The target is a DUF4115 domain-containing protein from Chromobacteriaceae, possibly a single domain of a longer chain. Its binding site combines several strand residues with neighbouring loops, and the binder is an antibody Fv.

Target sequence: MADAASGHIQLNAQQAAWISVIDATGKKLQYGTLEAGSSKELTGTPPFQLKIGNAAQVQLSFNGQPVALTDKIRGTTAKIELK

Starting design: VH: EVQLQESGPSLVKPSQTLSLTCSVTGDSITSALWSWIRKFPGNKLEYMGYIIGDGNTYYHPSLKSRISITRDTSKNQYYLQLNSVTTEDTATYYCARGDFEYWGQGTSVTVSS VL: DIVLTQSPATLSVTPGDSVSLSCRASQSVQLWLHWYQQKSHESPRLLIKYANERISGIPSRFSGSGSGTDFTLSINSVETEDFGMYFCQQVWTLPYTFGGGTKLEIK

Modelled complex:
């Protein structure tokens, strides 16, 4: 039960990308620019609300599994909920 | 259901420009990423690049000096232009949605004098 | 660019045989690898996304495994409709790249 209350997010930015990740408790796990070539791992309470700028250049994994962003792009930004 | 269809000439002379159209139905081209891929004789596949709905593009580095990908959102179409073609550009050209679940049927292009 | 090496180049089998097709990446692509089937005069058909996620409508005899640099497409009890070319593709790093393919043919 404790493991079901936790989620793990991996972000890889091939180019610089502004990213917001907010968990169910309202905590801002990421809020700002990831630099080109960088990655970040985040842990928090699902569901998560993500806004991903430059989304064609960002790769997202949730609980170790890739999540496609390519069909969620509006302009250059993708919005996605992970639960 | 999402459908993609390539159209354009099947024969282009060396040094000319290859121009292809991808017509998309069942989805708005502004809501996803859209790709061009080609398959050479001998079964070699090459990812050529993409366009997203606001016009931002990516091009394969080996093609960057001669490739252009554009779109017309009012027609729900996106385009490939490849300048200064040679016989090495002879291939089947595919358009595909960025998740690669939907492909056009492909159009065969021969570059020959 | 990430090079994907598929082996064997050709695999000759009888319907009912079970087979494994290999894709090896020149550097890690984690799980960002897709498998395709392509029959003569058709477009590629996505079978498996992200190493192990079977696409809706793909028969359960197809499965994918592996991570990092070594990947396998398995076909349990090959059917006559399965003969054709199989390609892997990495979608980890642009430019995305494809393997050279494995031809699955009837013995």
């Amino acid at each position: 039960m404790a493991d079901a209350a936790s989620g793990h997010i991996q972000l890889n930015a091939q180019q610089a990308a502004w990213i917001s990740v907010i968990d169910a408790t309202g905590k801002k796990l990421q809020y700002g620019t990831l630099e080109a070539g960088s990655s970040k791992e985040l842990t928090g309470t699902p569901p998560f609300q993500l806004k991903i700028g430059n989304a064609a250049q960002v790769q997202l994994s949730f609980n170790g599994q890739p999540v496609a962003l390519t069909d969620k792009i509006r302009g250059t930004t993708a919005k996605i909920e992970l639960k | 259901e999402v459908q993609l269809q390539e159209s354009g000439p099947s024969l282009v002379k060396p040094s000319q420009t290859l121009s292809l159209t991808c017509s998309v139905t069942g989805d708005s081209i502004t809501s996803a990423l859209w790709s061009w891929i080609r398959k050479f004789p001998g079964n070699k596949l090459e990812y050529m690049g993409y366009i997203i709905g606001d016009g931002n593009t990516y091009y394969h580095p080996s093609l960057k000096s001669r490739i252009s990908i554009t779109r017309d959102t009012s027609k729900n179409q996106y385009y490939l232009q490849l300048n200064s073609v040679t016989t090495e550009d002879t291939a089947t050209y595919y358009c595909a949605r960025g998740d690669f679940e939907y492909w056009g049927q492909g159009t065969s292009v021969t570059v020959s004098s | 660019d990430i090079v994907l090496t598929q082996s064997p180049a050709t695999l000759s089998v009888t319907p009912g045989d079970s087979v494994s097709l290999s894709c090896r990446a020149s550097q890690s692509v984690q799980l960002w690898l897709h498998w395709y089937q392509q029959k003569s005069h058709e477009s590629p058909r996505l079978l498996i996304k992200y190493a192990n996620e079977r696409i809706s409508g793909i028969p359960s005899r197809f499965s994918g495994s592996g991570s990092g640099t070594d990947f396998t497409l398995s076909i349990n009890s090959v059917e006559t409709e399965d003969f054709g070319m199989y390609f892997c593709q990495q979608v980890w790093t642009l430019p995305y790249t494809f393997g050279g393919g494995t031809k699955l043919e009837i013995k």

All structures and binding outcomes here are model predictions, and experiments might show something different. Numbering runs sequentially along each chain. Binder residues are labelled VH or VL, and unlabelled residues belong to the target. Initially, VH faces Ala56, Gln57 and the stretch from Thr70 to Thr76, while VL faces Asn12, Gln14, Gln59, Leu60, Pro66 and Ala68. Each variant is built from and compared with the current lead, beginning with the starting design.

The first variant is VH Ile52Gln + VH Asn56Leu. In CDR-H2, the isoleucine rests against Thr76, which the asparagine only grazes. According to the prediction, this variant binds worse than the current lead. VH Gln52 forms a hydrogen bond to the Gly75 backbone, and VH Leu56 takes over the packing against Thr76. The new bond may not repay the loss of a nonpolar side chain at VH position 52, although either edit could be responsible.

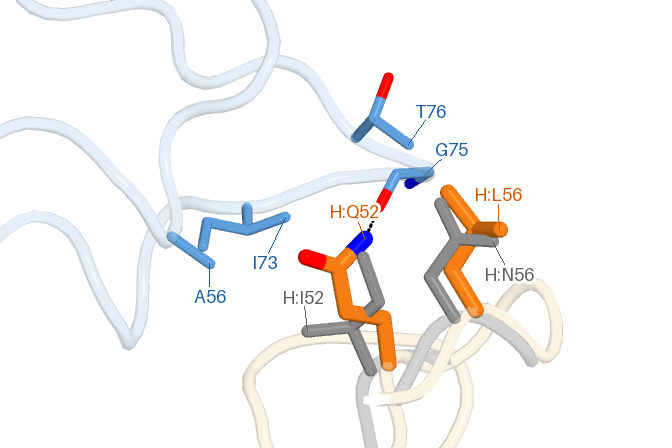
VH Ile52Gln + VH Asn56Leu near Ile73, Gly75 and Thr76, with old side chains in gray, new ones in orange and target residues in blue. Only one of the repeated predictions is pictured each time, with dashes for its possible hydrogen bonds; the text goes by what most predictions agree on, which may be fewer bonds.

VH Tyr50His replaces a tyrosine that lies against Ala56 and hydrogen-bonds to Gln57. Predicted binding falls sharply. The histidine hardly reaches Ala56 and misses Gln57, while the VH Leu33 contact with Ala56 and the VL Val91 bond to Gln59 also disappear. New contacts from VH Ser31 and VH Ala32 do not compensate. The smaller ring probably cannot both cover Ala56 and reach the tyrosine's polar partner.

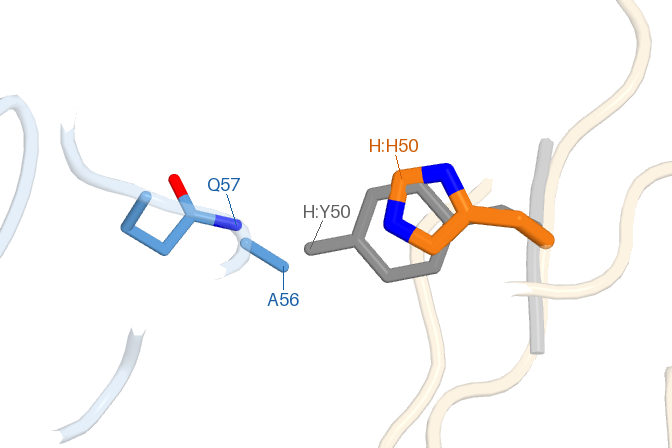
VH Tyr50His beside Ala56 and Gln57.

In VH Gly98His + VL Tyr50Thr, the edits remove a CDR-H3 glycine that skims Thr70 and a CDR-L2 tyrosine that covers Pro66 and Ala68. The computed result is much poorer binding. No reliable bound arrangement emerges, so the new contacts are unknown. Crowding by the histidine and loss of the aromatic surface are both plausible causes.

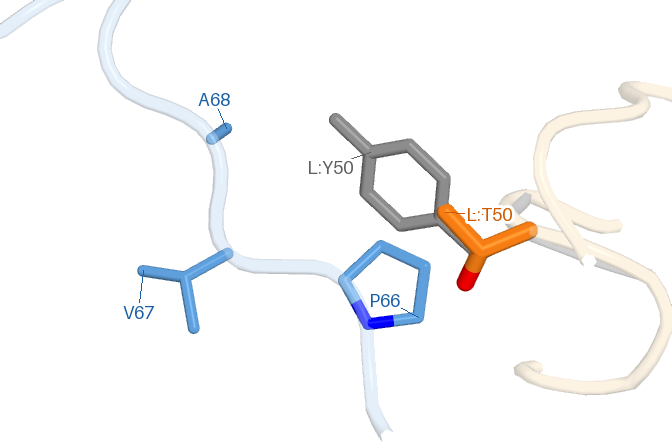
VL Tyr50Thr near Pro66, Val67 and Ala68, with the variant superimposed on the earlier design's pose.

VL Trp92Tyr alters a CDR-L3 tryptophan that leans on Asn12 and Gln59 and bonds through its backbone to Gln14 and Gln59. The variant is predicted to bind less well than the current lead. Tyrosine preserves the backbone bonds but loses the packing, which suggests that the broad indole ring contributes something a smaller aromatic cannot.

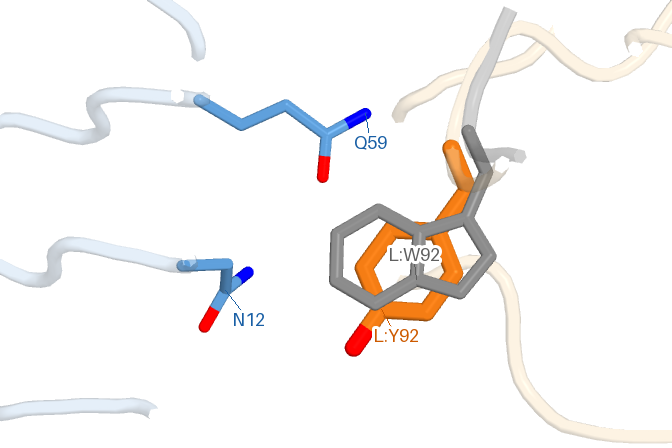
VL Trp92Tyr beside Asn12 and Gln59.

The next variant is VH Ser31Glu + VL Thr93Leu. The serine makes a backbone hydrogen bond to Arg74, and the threonine lies at the fringe of Gln14 and Gln59. Modelled binding goes up, and the variant becomes the current lead. VH Glu31 lies along Arg74 and forms a salt bridge with it, while VL Leu93 settles against Gln14. Charge pairing and added buried surface could each help, but their shares are not separated.

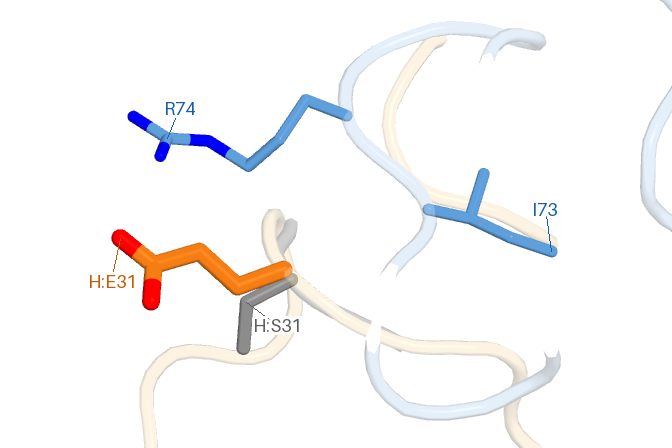
VH Ser31Glu near Ile73 and Arg74.

VL Leu31Asn changes a CDR-L1 leucine in contact with Pro66. The computed outcome is poorer binding. The asparagine still meets Pro66 and adds a hydrogen bond to the Gly64 backbone. Leucine likely suits the nonpolar proline ring better, and an amide must give up bonds to water before it can bond to the target.

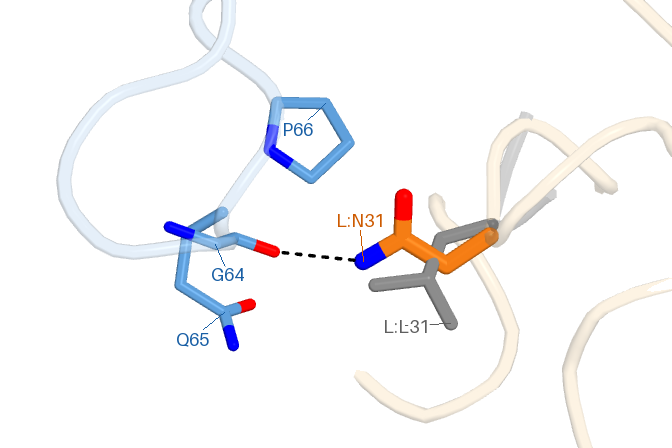
VL Leu31Asn beside Gly64, Gln65 and Pro66.

VH Thr30Ser + VL Leu94Gly shortens a threonine that brushes Ile73 and a leucine whose backbone bonds to Gln14. The prediction places this variant below the current lead. VH Ser30 has no lasting target contact, VL Gly94 keeps the backbone bond, and VH Ala32 gains one with Ile73. These contacts do not readily explain the decline, though glycine may loosen CDR-L3.

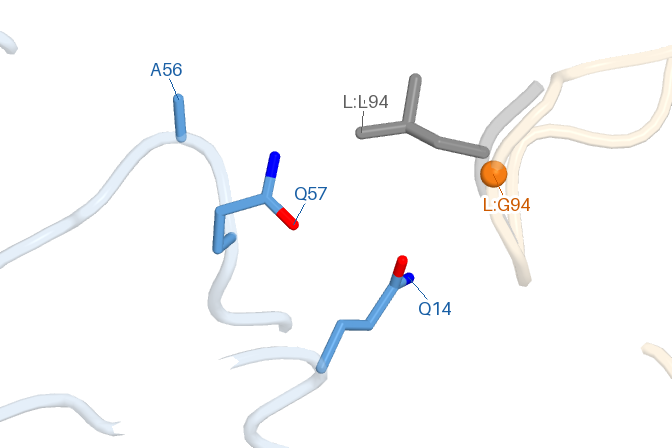
VL Leu94Gly near Gln14, Ala56 and Gln57.

VH Ile52Leu exchanges the isoleucine resting on Thr76 for its isomer. Predicted binding rises, and this edit is carried forward in the current lead. The leucine reaches Ala56 and Ile73 as well as Thr76, and VH Asn56 now fits against Thr76 too. Since size and hydrophobicity are essentially unchanged, the gain probably comes from shape, with the branch point farther from the backbone filling this patch better.

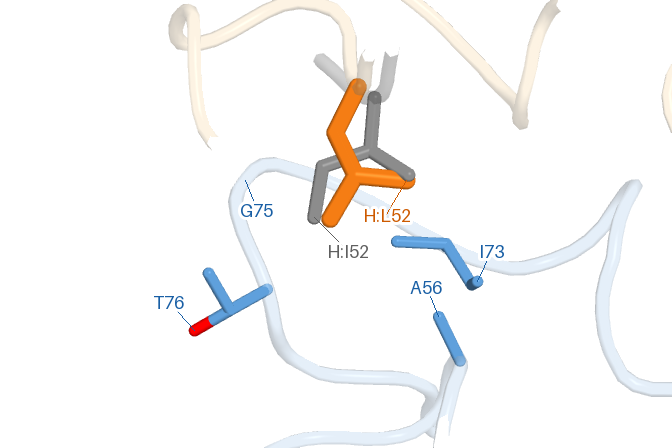
VH Ile52Leu among Ala56, Ile73, Gly75 and Thr76.

VH Glu31Ser + VL Trp32Phe replaces the glutamate paired with Arg74 and a tryptophan spanning Gln59, Leu60 and Pro66. In the model, binding is essentially unaffected, and the current lead stands. VH Ser31 touches Arg74 without a salt bridge, VL Phe32 keeps Gln59 and Pro66 but not Leu60, and VL Val91 makes a backbone bond to Gln59. Neither the salt bridge nor the larger ring appears essential, although opposing effects could cancel.

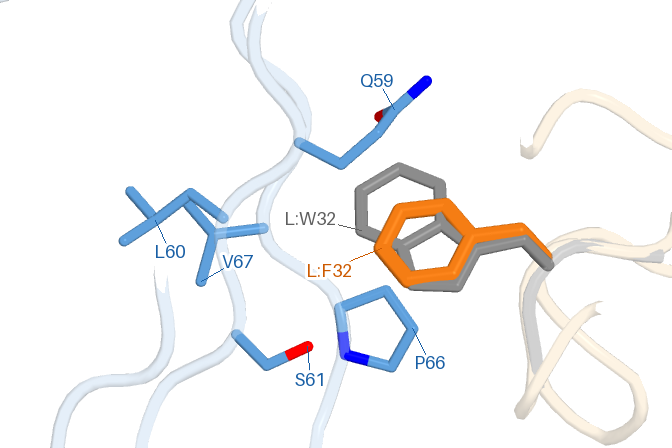
VL Trp32Phe near Gln59, Leu60 and Pro66.

VH Asp54Thr + VL Tyr50Arg edits an aspartate lying against Gly75 and the tyrosine over Pro66 and Ala68. This variant is predicted to bind far worse than the current lead. The model cannot place it on the target with confidence. A flexible, charged arginine may be a poor cover for these nonpolar residues, but the VH edit could also contribute.

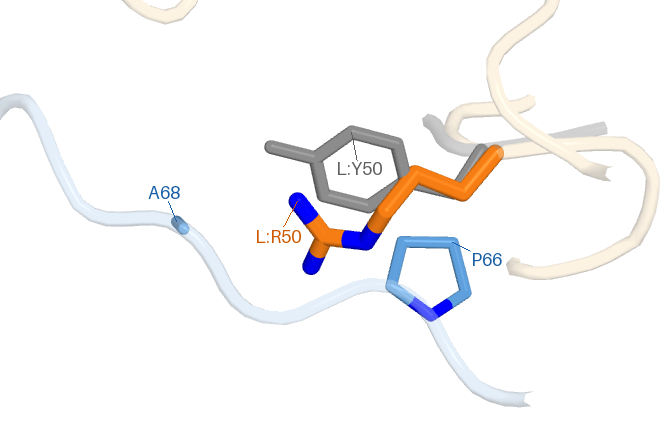
VL Tyr50Arg beside Pro66 and Ala68.

In VH Leu52His + VH Asp99Ser, the original leucine contacts Ala56, Ile73 and Thr76, whereas the aspartate only skirts Thr70. Computed binding drops steeply. VH His52 lies against Ile73 and Gly75 and bonds to their backbones, leaving Ala56 and Thr76, and VH Ser99 remains marginal. VH Glu31 loses its packing against Arg74, while gains elsewhere include a salt bridge from VH Arg97 to Asp71. The added polar bonds seem unable to replace the leucine's fit, though the edits are not tested separately.

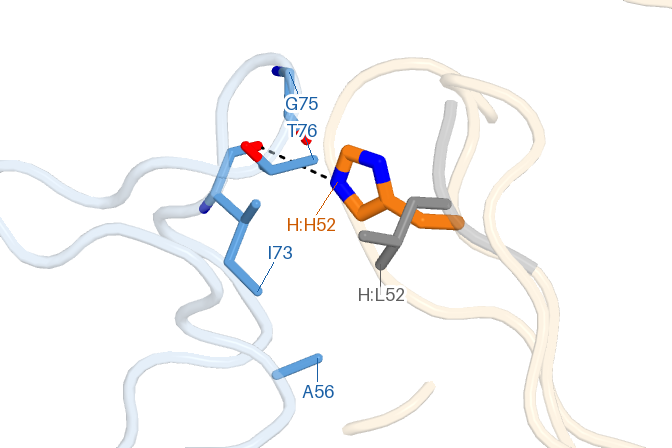
VH Leu52His among Ala56, Ile73, Gly75 and Thr76.

VH Leu52Asn + VL Tyr50Trp changes that same leucine together with the tyrosine covering Pro66 and Ala68. The modelled outcome is much weaker binding. No dependable complex is obtained. Asparagine may be too polar for the patch around Ile73, or tryptophan too bulky for the tyrosine's place, and the result cannot distinguish the two.

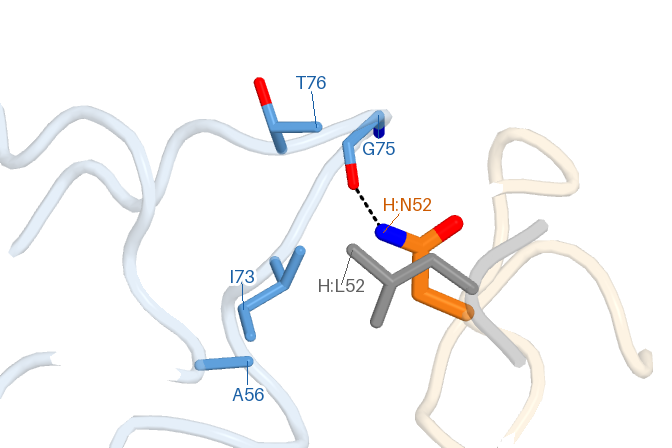
VH Leu52Asn near Ala56, Ile73, Gly75 and Thr76.

VL Tyr50Gln + VL Leu93Arg replaces the tyrosine on Pro66 and Ala68 and the leucine against Gln14. According to the prediction, the variant binds far less well than the current lead. VL Gln50 retains Pro66 but loses Ala68, and VL Arg93 scarcely meets Gln14. VH Leu33 also leaves Ala56, although VL Val91 gains a backbone bond to Gln59. Reduced packing at both edited positions is a likely cause.

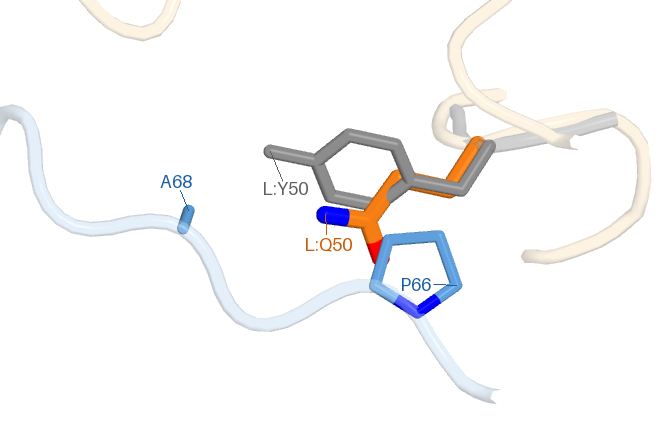
VL Tyr50Gln beside Pro66 and Ala68.

VH Ala32Gly + VH Asn56Thr involves an alanine that shares a backbone hydrogen bond with Ile73 and an asparagine next to Thr76. Predicted binding goes up, making this variant the current lead. Both contacts persist with the new residues, while VH Leu33 loses touch with Ala56. The contacts offer no clear explanation for the gain. Glycine might ease the backbone pairing, or threonine might fit more snugly.

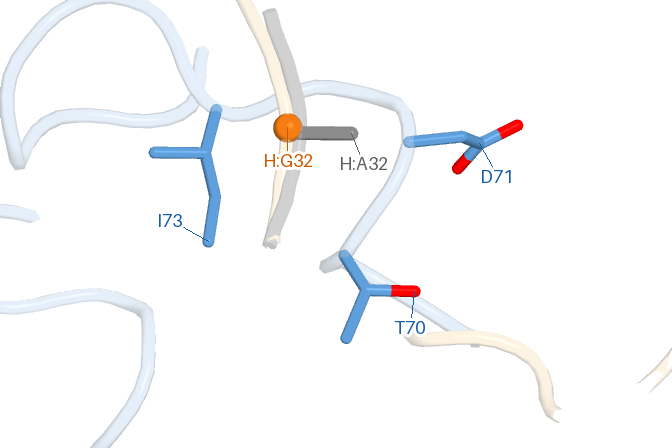
VH Ala32Gly near Thr70, Asp71 and Ile73.

VH Asp54Glu lengthens the acidic side chain that sits against Gly75. Computed binding is about the same, so the edit is not retained. The glutamate extends to Thr76, but VH Thr56 loses that contact and VH Leu52 loses Ala56. VH Glu31 trades its Arg74 salt bridge for a hydrogen bond to the Gly75 backbone. The gains and losses appear to balance.

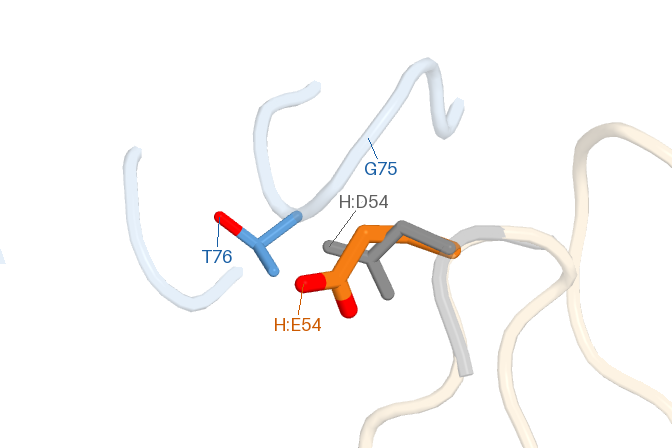
VH Asp54Glu beside Gly75 and Thr76.

The best design overall carries VH Ser31Glu + VH Ala32Gly + VH Ile52Leu + VH Asn56Thr + VL Thr93Leu. It is predicted to bind far better than the starting design, and its interface is modelled with confidence.

Final design: VH: EVQLQESGPSLVKPSQTLSLTCSVTGDSITEGLWSWIRKFPGNKLEYMGYILGDGTTYYHPSLKSRISITRDTSKNQYYLQLNSVTTEDTATYYCARGDFEYWGQGTSVTVSS VL: DIVLTQSPATLSVTPGDSVSLSCRASQSVQLWLHWYQQKSHESPRLLIKYANERISGIPSRFSGSGSGTDFTLSINSVETEDFGMYFCQQVWLLPYTFGGGTKLEIK

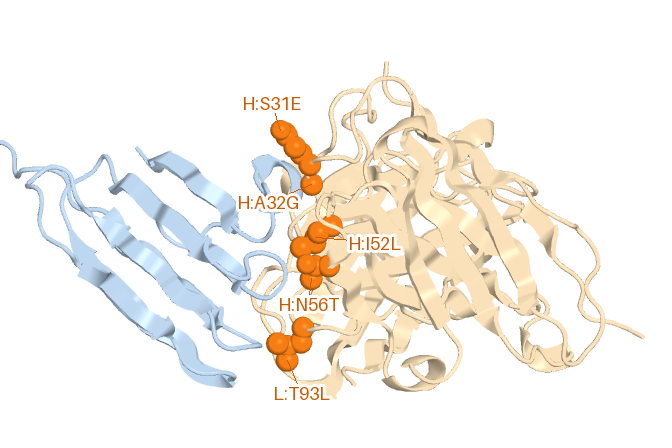
The final complex, with the target in pale blue, the binder in pale orange and side chains that differ from the start as orange spheres.

The predictions favor a binder that covers this target with well-fitted nonpolar and aromatic side chains. Single edits give the clearest support for leucine at VH position 52 against Ala56, Ile73 and Thr76, tyrosine at VH position 50 against Ala56 and Gln57, tryptophan at VL position 92 against Asn12 and Gln59, and leucine at VL position 31 against Pro66. VL Tyr50, over Pro66 and Ala68, also seems worth preserving, since every variant replacing it fares far worse, although each includes another edit.

Around these positions, the predictions favor VH Glu31 with VL Leu93, and VH Gly32 with VH Thr56, each supported as a pair. Backbone bonds to Ile73, Gln59 and Gln14 complete the interface. There appears to be latitude for either acidic residue at VH position 54, for phenylalanine at VL position 32 alongside serine at VH position 31, and for loss of the Arg74 salt bridge. The changes to avoid are smaller rings at VH position 50 or VL position 92, and polar replacements for VH Leu52 or VL Leu31, even when they offer a new hydrogen bond.